# Reshaping a minibinder against an actinomycete carrier domain

The surface this binder covers is a patch of helix and loop on a carrier domain-containing protein from Actinomycetes, where exposed hydrophobic side chains lie among mostly acidic neighbours. The binder, 93 residues long, meets it with its first two helices.

Target sequence: MHTLDQTEISNRVLAVLEKRFGDAARALTADADLSDTLPGFDSLAALEYVNSVEGEFGIEVDFVGDDVRHWFSTLGRTTEYVRERVEDMTA

Starting binder: QNFSEEEQERLYRKYYPALQKAIRKIERNIERLQEGDVDEEEVERLLSNISFLFDAAAEILAKLYSLDLSPEQRELVKKAARKVEELKREASQ

Predicted complex (target, then binder):
Amino acid sequence: MHTLDQTEISNRVLAVLEKRFGDAARALTADADLSDTLPGFDSLAALEYVNSVEGEFGIEVDFVGDDVRHWFSTLGRTTEYVRERVEDMTA
Amino acid sequence: QNFSEEEQERLYRKYYPALQKAIRKIERNIERLQEGDVDEEEVERLLSNISFLFDAAAEILAKLYSLDLSPEQRELVKKAARKVEELKREASQ
């Protein structure tokens, strides 16, 4: 059984961001607000980021049940969201 | 800078479906908001997600209007824009 740890998830989320934002994403800390830190991270980019994370981990983000703006505002929050969703799938 | 015809078609095929998906997500959030038994925390979450989706839809519309749309594409985008405005009125009720 493969269990993803937080570091592996974080690195994969960072790779999603790095694909679009290049070197700006490489310097991200877990707590850095993405919209304040990444040039061009507008609401459309944020939605595309959510969609990309869904594809990367095979999860479905619930826009009715989850505070999407909160969970996708930083690398650390997105990492935690993914970890919880992936663990639910394997439980 | 102006995009080639091929690049403009690629961007339309990317953004028009993205707009339709955003509209459907907004509709679902408004439907939940209108059901009446939502507590304060749920209302705050639904409104936050709706606001995010409206902002994204506005950005998508700006992208689409920057393209040299065919008359048919322009009518489809106009219809979608009117739907977004309708949803804004519904969300304020």
């Amino acid at each position: 059984m493969h269990t993803l740890d937080q570091t592996e998830i974080s690195n994969r989320v960072l790779a999603v961001l790095e694909k679009r934002f290049g070197d700006a994403a490489r310097a991200l800390t877990a707590d850095a607000d993405l919209s304040d830190t990444l040039p061009g991270f507008d609401s459309l980019a944020a939605l595309e980021y959510v969609n990309s994370v869904e594809g990367e981990f095979g999860i479905e983000v619930d826009f009715v049940g989850d505070d999407v703006r909160h969970w996708f505002s930083t690398l650390g929050r997105t990492t935690e969201y993914v970890r919880e969703r992936v663990e639910d799938m394997t439980a | 800078q102006n995009f080639s015809e091929e690049e403009q078609e690629r961007l339309y095929r990317k953004y028009y479906p993205a707009l339709q998906k955003a509209i459907r997500k907004i509709e679902r959030n408004i439907e939940r908001l209108q059901e009446g038994d939502v507590d304060e925390e749920e209302v705050e979450r639904l409104l936050s997600n709706i606001s995010f989706l409206f902002d994204a839809a506005a950005e998508i519309l700006a992208k689409l209007y920057s393209l040299d749309l065919s008359p048919e594409q322009r009518e489809l985008v106009k219809k979608a824009a009117r739907k977004v405005e309708e949803l804004k009125r519904e969300a304020s009720q």

On the target, L44 and L47 project from a helix, while F63, V64 and V68 belong to a nearby loop and the turn of helix after it. The binder's second helix lies across both regions, with the first alongside.

All structures and effects on binding described here are computed, and none is measured. Each candidate is made from, and compared with, the best design so far, which we call the parent.

## Candidate 1: R32->M

We predict R32->M to be affinity-neutral. Binder R32, on the first helix, rests against target V64, and methionine does the same, so the contact probably needs no charge. A salt bridge also appears between binder R28 and target E60, without evident benefit. The parent stays.

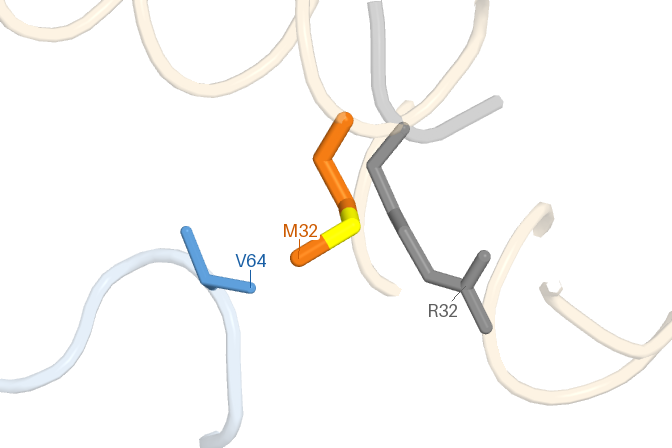
R32->M beside target V64, with the old side chain in gray, the new one in orange and target residues in blue. Dashes in these pictures mark polar contacts in a single prediction; the text follows the consensus of the predictions, so the two can differ.

## Candidate 2: E59->M and K63->F

With E59->M and K63->F, the predicted association seems to hold. On the second helix, methionine removes a like-charge pairing with target D42 and lies against target D42, S43 and L44. The phenylalanine, however, gives up the lysine's contact with target L44. A gain and a loss may cancel, or both may be unimportant. Neither change is kept.

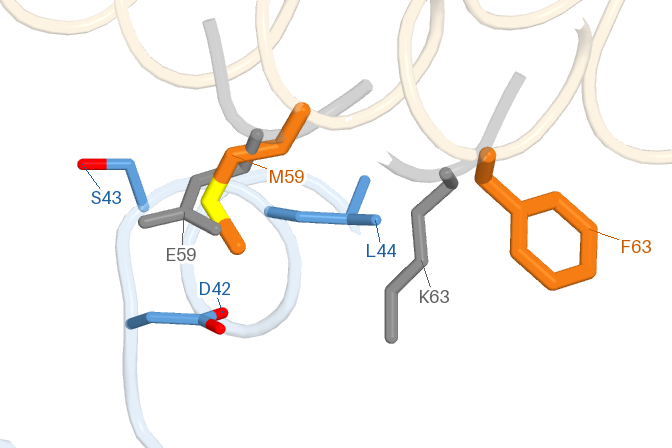
E59->M and K63->F with target D42, S43 and L44.

## Candidate 3: N29->L

Should N29->L be made, recognition of the target is expected to improve. The asparagine, on the first helix, only grazes target F63 and V64, whereas leucine settles against both. A nonpolar side chain of similar size plausibly covers this greasy loop without the cost of burying an amide. Binder L53 also gains contact with target L47. This becomes the parent.

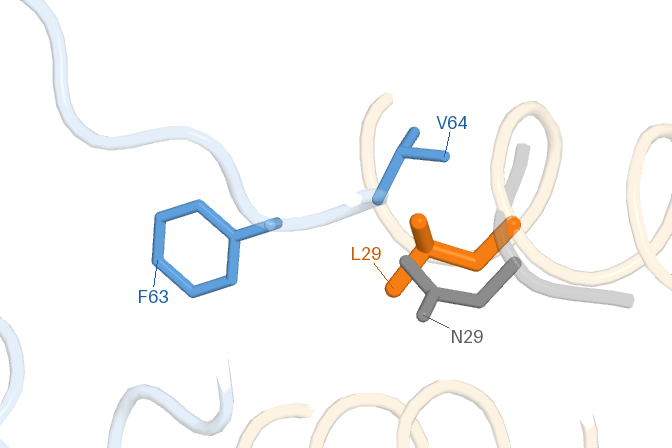
N29->L with target F63 and V64.

## Candidate 4: L46->Y and L53->Q

The pair L46->Y and L53->Q is predicted to reduce affinity sharply. Both sit on the second helix. Tyrosine keeps the leucine's contact with target V64, but glutamine hardly reaches target L47 and F63, which L53 covers. Binder L29 and F52 lose contacts too. A polar group in this hydrophobic centre is the likelier culprit, though the tyrosine's bulk may contribute. We keep the parent.

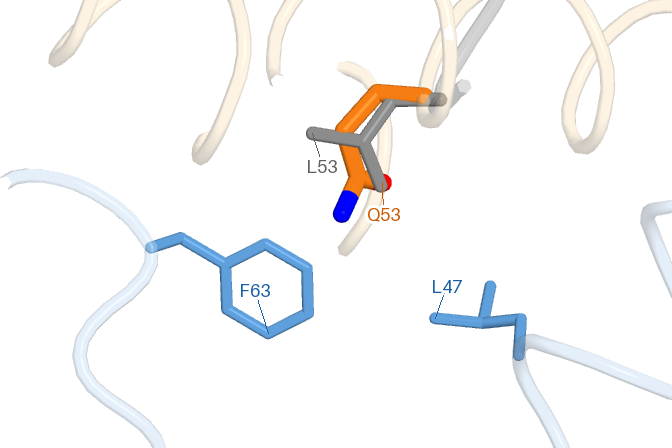
L53->Q with target L47 and F63.

## Candidate 5: S48->V and I60->V

With S48->V and I60->V, the modelled association deteriorates. Binder S48 hydrogen-bonds to target D67, which valine, lacking a hydroxyl, cannot do. Further along the second helix, V60 still meets target L44 as the isoleucine does. Binder F52 loses target V68 and binder D55 loses its salt bridge to target R69, suggesting a disturbance around position 48, though neither change is isolated. Both are dropped.

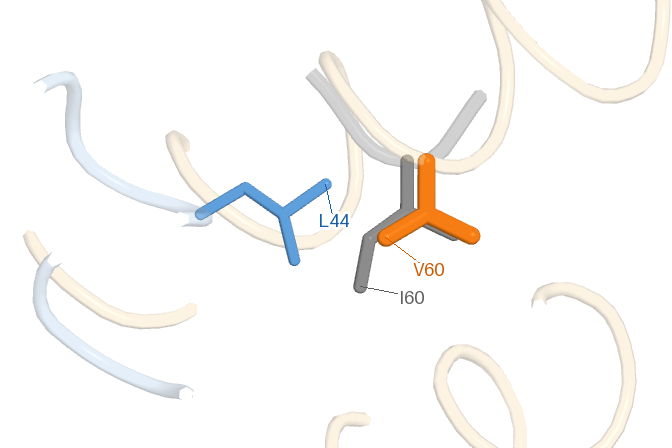
I60->V beside target L44.

## Candidate 6: K14->V and I60->V

Should K14->V and I60->V be made, recognition is predicted to worsen. Binder K14 reaches from the first helix to form a salt bridge with target E48, and the short, uncharged valine has no lasting contact. V60 again stays against target L44. The lost ion pair is a reasonable explanation, but I60->V is common to this candidate and the last and may share the blame. The parent stands.

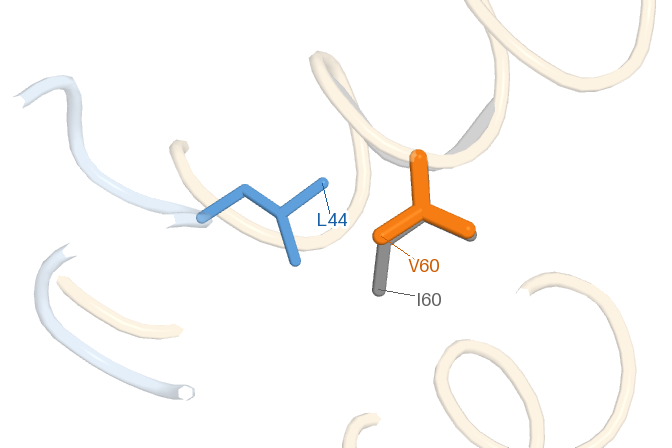
I60->V with target L44.

## Candidate 7: K21->R and N49->R

We expect K21->R and N49->R to be strongly affinity-reducing. In the parent, binder K21 just brushes target N51, while binder N49 tucks against the loop and hydrogen-bonds to the backbone of target F63, D66 and V68. The candidate cannot be placed on the target with confidence, so its contacts tell us nothing. Arginine may be too long for the space at 49, but that is conjecture. Both changes are discarded.

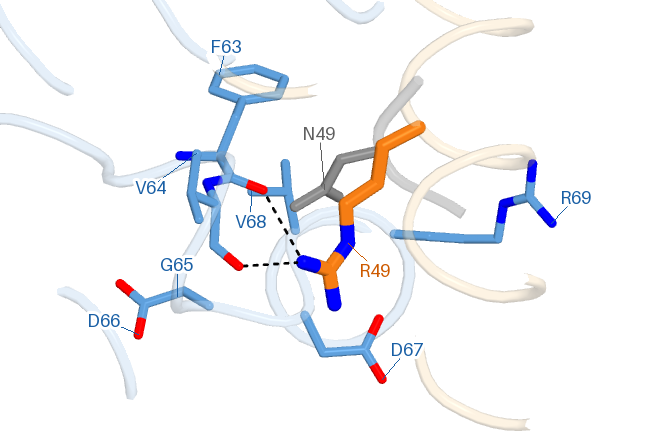
N49->R with target F63 through R69.

## Candidate 8: F52->Q

With F52->Q, the computed association falls off steeply. Binder F52, in the middle of the second helix, is surrounded by target S43, A46, L47, F63, V68 and R69. Glutamine loses L47 and F63 and only skims the rest. Since this is a lone change, we can infer that the broad nonpolar ring is an anchor, bridging the target's helix and loop. F52 stays.

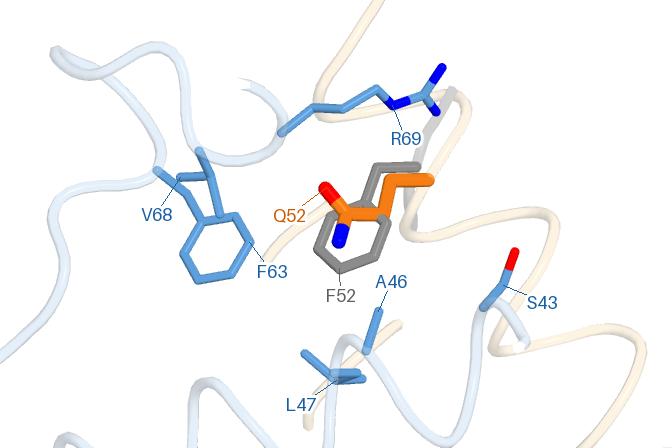
F52->Q among target S43, A46, L47, F63, V68 and R69.

## Candidate 9: Y15->S

Should Y15->S be made, predicted recognition declines. The tyrosine extends from the first helix to lie against target L44, and serine makes no stable contact. The hydrogen bond from binder S48 to target D67 also goes. The ring probably helps shield the exposed leucine, so the serine is not carried forward.

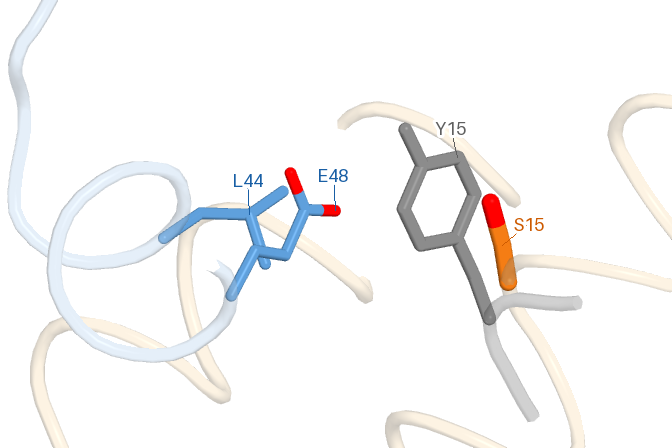
Y15->S near target L44 and E48.

## Candidate 10: R32->T and E42->L

R32->T with E42->L comes out as neutral for predicted affinity. Threonine retains only a glancing touch on target V64, where the arginine lies against it. Binder position 42, on the second helix, is at the fringe of that same valine whether it is glutamate or leucine. As with methionine at 32, this rim appears tolerant. The parent is unchanged.

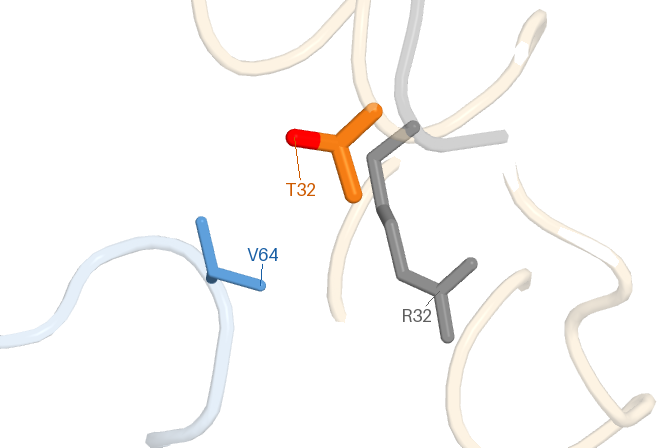
R32->T beside target V64.

## Candidate 11: D55->L

With D55->L, the association seems to hold in the model. Binder D55 forms a salt bridge from the second helix to target R69, while leucine merely brushes target S43 and R69. Perhaps the ion pair is worth little once the cost of shedding water is paid. With nothing gained, we keep the aspartate.

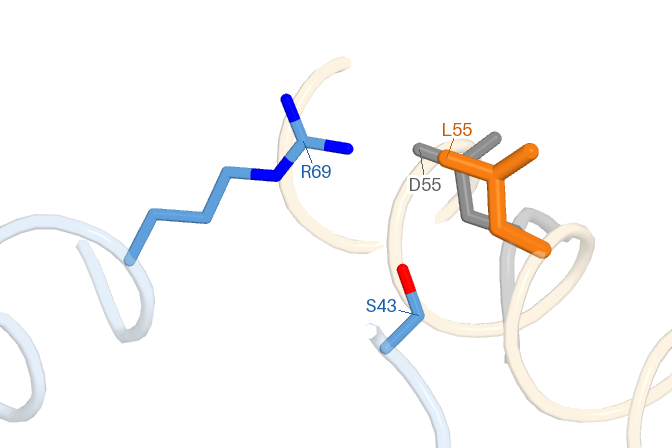
D55->L with target S43 and R69.

## Candidate 12: A18->V

Should A18->V be made, recognition is predicted to improve. The alanine, on the first helix, has no consistent contact, whereas valine lightly touches target L44, L47 and N51. Binder K21 also gains a hydrogen bond to target N51 and a salt bridge to target E54, although binder S48 lets go of target D67. The extra bulk may fill a small gap and seat the helix better. This is the new parent.

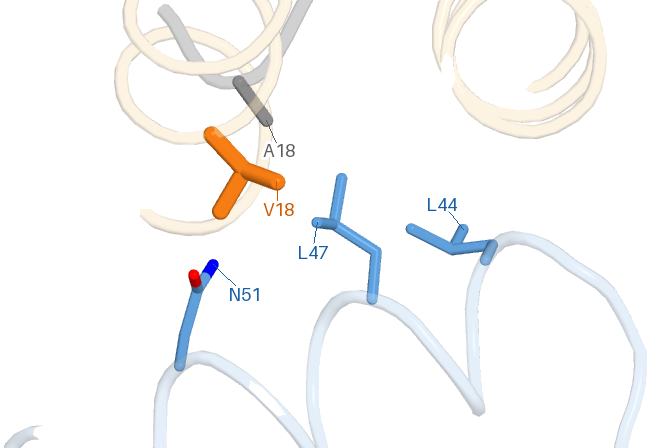
A18->V with target L44, L47 and N51.

## Candidate 13: A56->Y

We predict A56->Y to be severely affinity-reducing. Binder A56, on the second helix, sits close against target S43 and L47. Tyrosine trades S43 for target L44 and hydrogen-bonds to target N51, but binder K14 loses target E48 and binder K21 loses N51. The ring probably wedges the surfaces apart, costing more than its own contacts repay. The alanine remains.

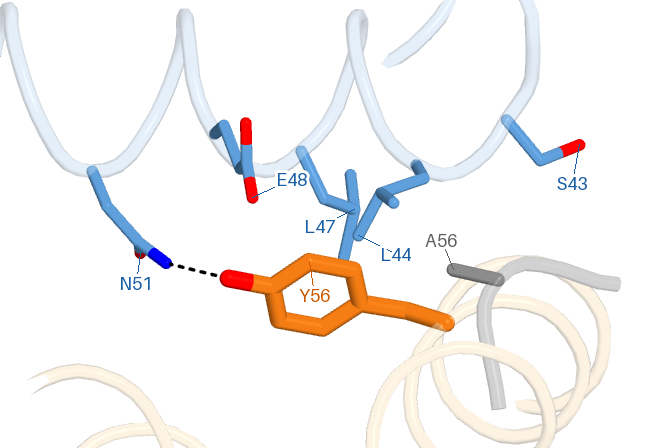
A56->Y with target S43, L44, L47, E48 and N51.

## Candidate 14: L46->T and D55->S

With L46->T and D55->S, the predicted association weakens. Threonine exchanges the leucine's nonpolar contact with target V64 for a hydrogen bond to its backbone, and neighbouring binder R45 loses its own bond there. Serine gives up the salt bridge to target R69. Because D55->L loses that bridge harmlessly, suspicion falls on position 46, though serine need not behave like leucine. Neither is retained.

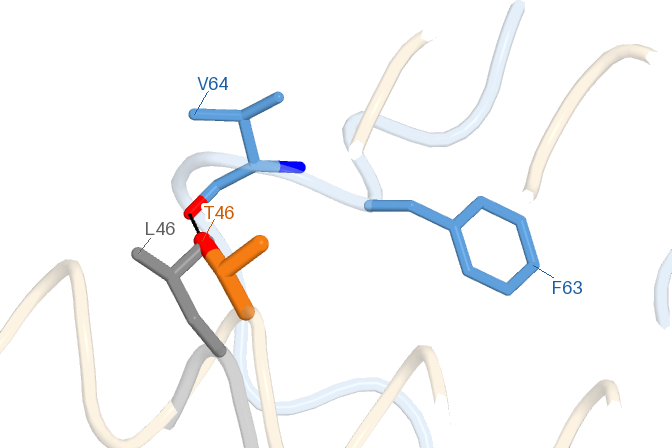
L46->T with target F63 and V64.

## Candidate 15: Q1->N and K25->R

Should Q1->N and K25->R be made, recognition is expected to improve. Binder residue 1 stays clear of the target in either form. On the first helix, R25 keeps the lysine's contact with target F63 and adds a salt bridge to target E54 and a hydrogen bond to target N51, which binder K21 relinquishes. The guanidinium's reach and multiple donors probably explain the gain, although it is not tested alone. Both changes pass into the parent.

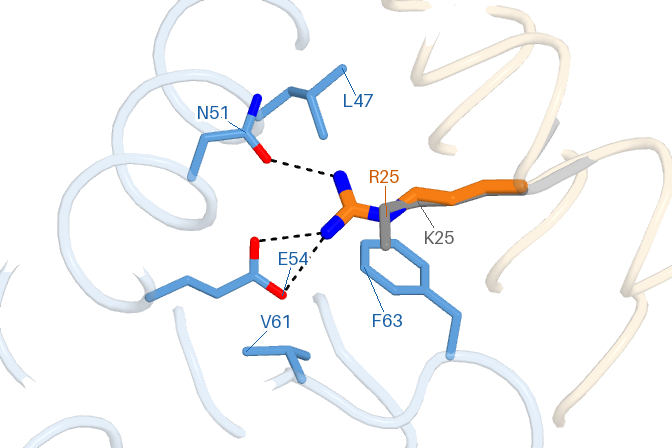
K25->R with target L47, N51, E54, V61 and F63.

## Candidate 16: I60->A

I60->A is computed to be affinity-neutral. Even alanine maintains the isoleucine's contact with target L44, so bulk seems dispensable here. That points toward S48->V and K14->V as the causes of the earlier losses alongside I60->V, although those arise in a different parent. We keep the isoleucine.

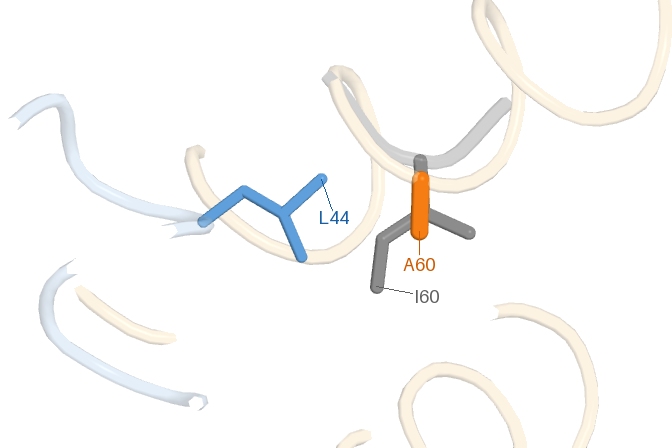
I60->A beside target L44.

## Candidate 17: A56->V and K63->R

With A56->V and K63->R, the modelled association deteriorates badly. Valine adds target L44 to the alanine's contacts, and R63 stays against L44 while gaining a salt bridge to target D42. Yet the first helix loses its links from K14, K21 and R25 to target E48, E54 and N51, respectively. The resemblance to A56->Y suggests that even valine crowds this site, though the arginine cannot be cleared. The parent stays.

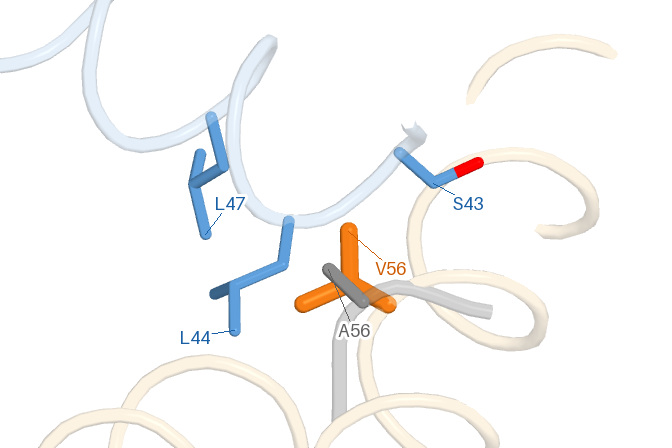
A56->V with target S43, L44 and L47.

## Candidate 18: N49->L

Should N49->L be made, predicted recognition continues essentially unaltered. Leucine forfeits the asparagine's hydrogen bonds to the target's loop backbone but lies against target F63, V68 and R69. Binder R45 shifts its backbone bond from target G65 to D66, and binder L46 loses target V64. Nonpolar contact may compensate, making size perhaps more important than polarity at 49. The change is not adopted.

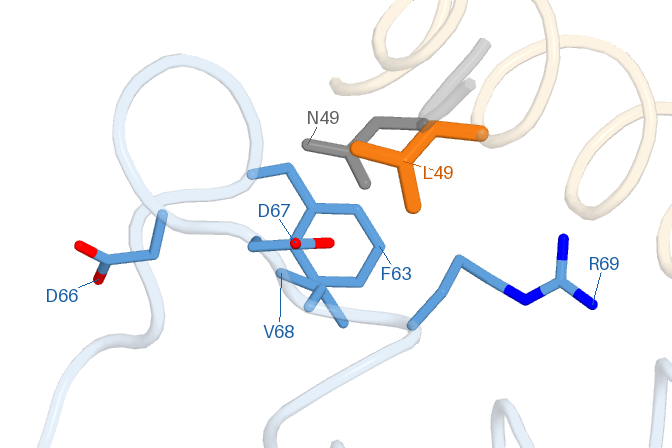
N49->L with target F63, D66, D67, V68 and R69.

## The resulting design

The best design is candidate 15, carrying Q1->N, A18->V, K25->R and N29->L. It is predicted to bind far better than the starting binder, with a confidently modelled interface.

Final binder: NNFSEEEQERLYRKYYPVLQKAIRRIERLIERLQEGDVDEEEVERLLSNISFLFDAAAEILAKLYSLDLSPEQRELVKKAARKVEELKREASQ

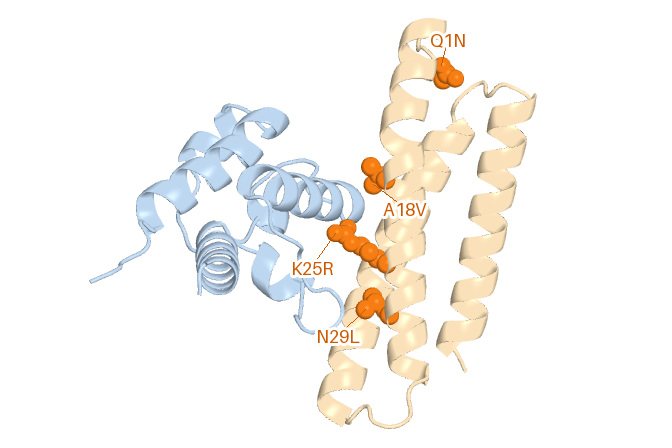
The final complex, with the target in pale blue, the binder in pale orange and side chains that differ from the start as orange spheres.

## What this target wants from a binder

The predictions favor a hydrophobic centre, with binder F52 spanning the target's helix and loop, and probably L53 beside it over target L47 and F63. Binder position 56 does best as alanine. On the first helix, they favor Y15 against target L44, a modest valine at 18, and leucine at 29 over target F63 and V64.

Around that centre, the predictions favor long, basic binder side chains facing target acids: K14 toward E48, and K21 and R25 toward E54, though these are only ever varied in pairs with other changes. Along the target's loop, binder 46 seems to prefer leucine, and 49 accepts asparagine or leucine. Binder positions 32, 55 and 60 each tolerate a quite different side chain.

The things to avoid, on these predictions, are polar replacements in the centre, loss of the ring at 15, added bulk at 56 and possibly arginine at 49. A new hydrogen bond or salt bridge is unlikely to pay if the change that brings it unseats the rest of the interface.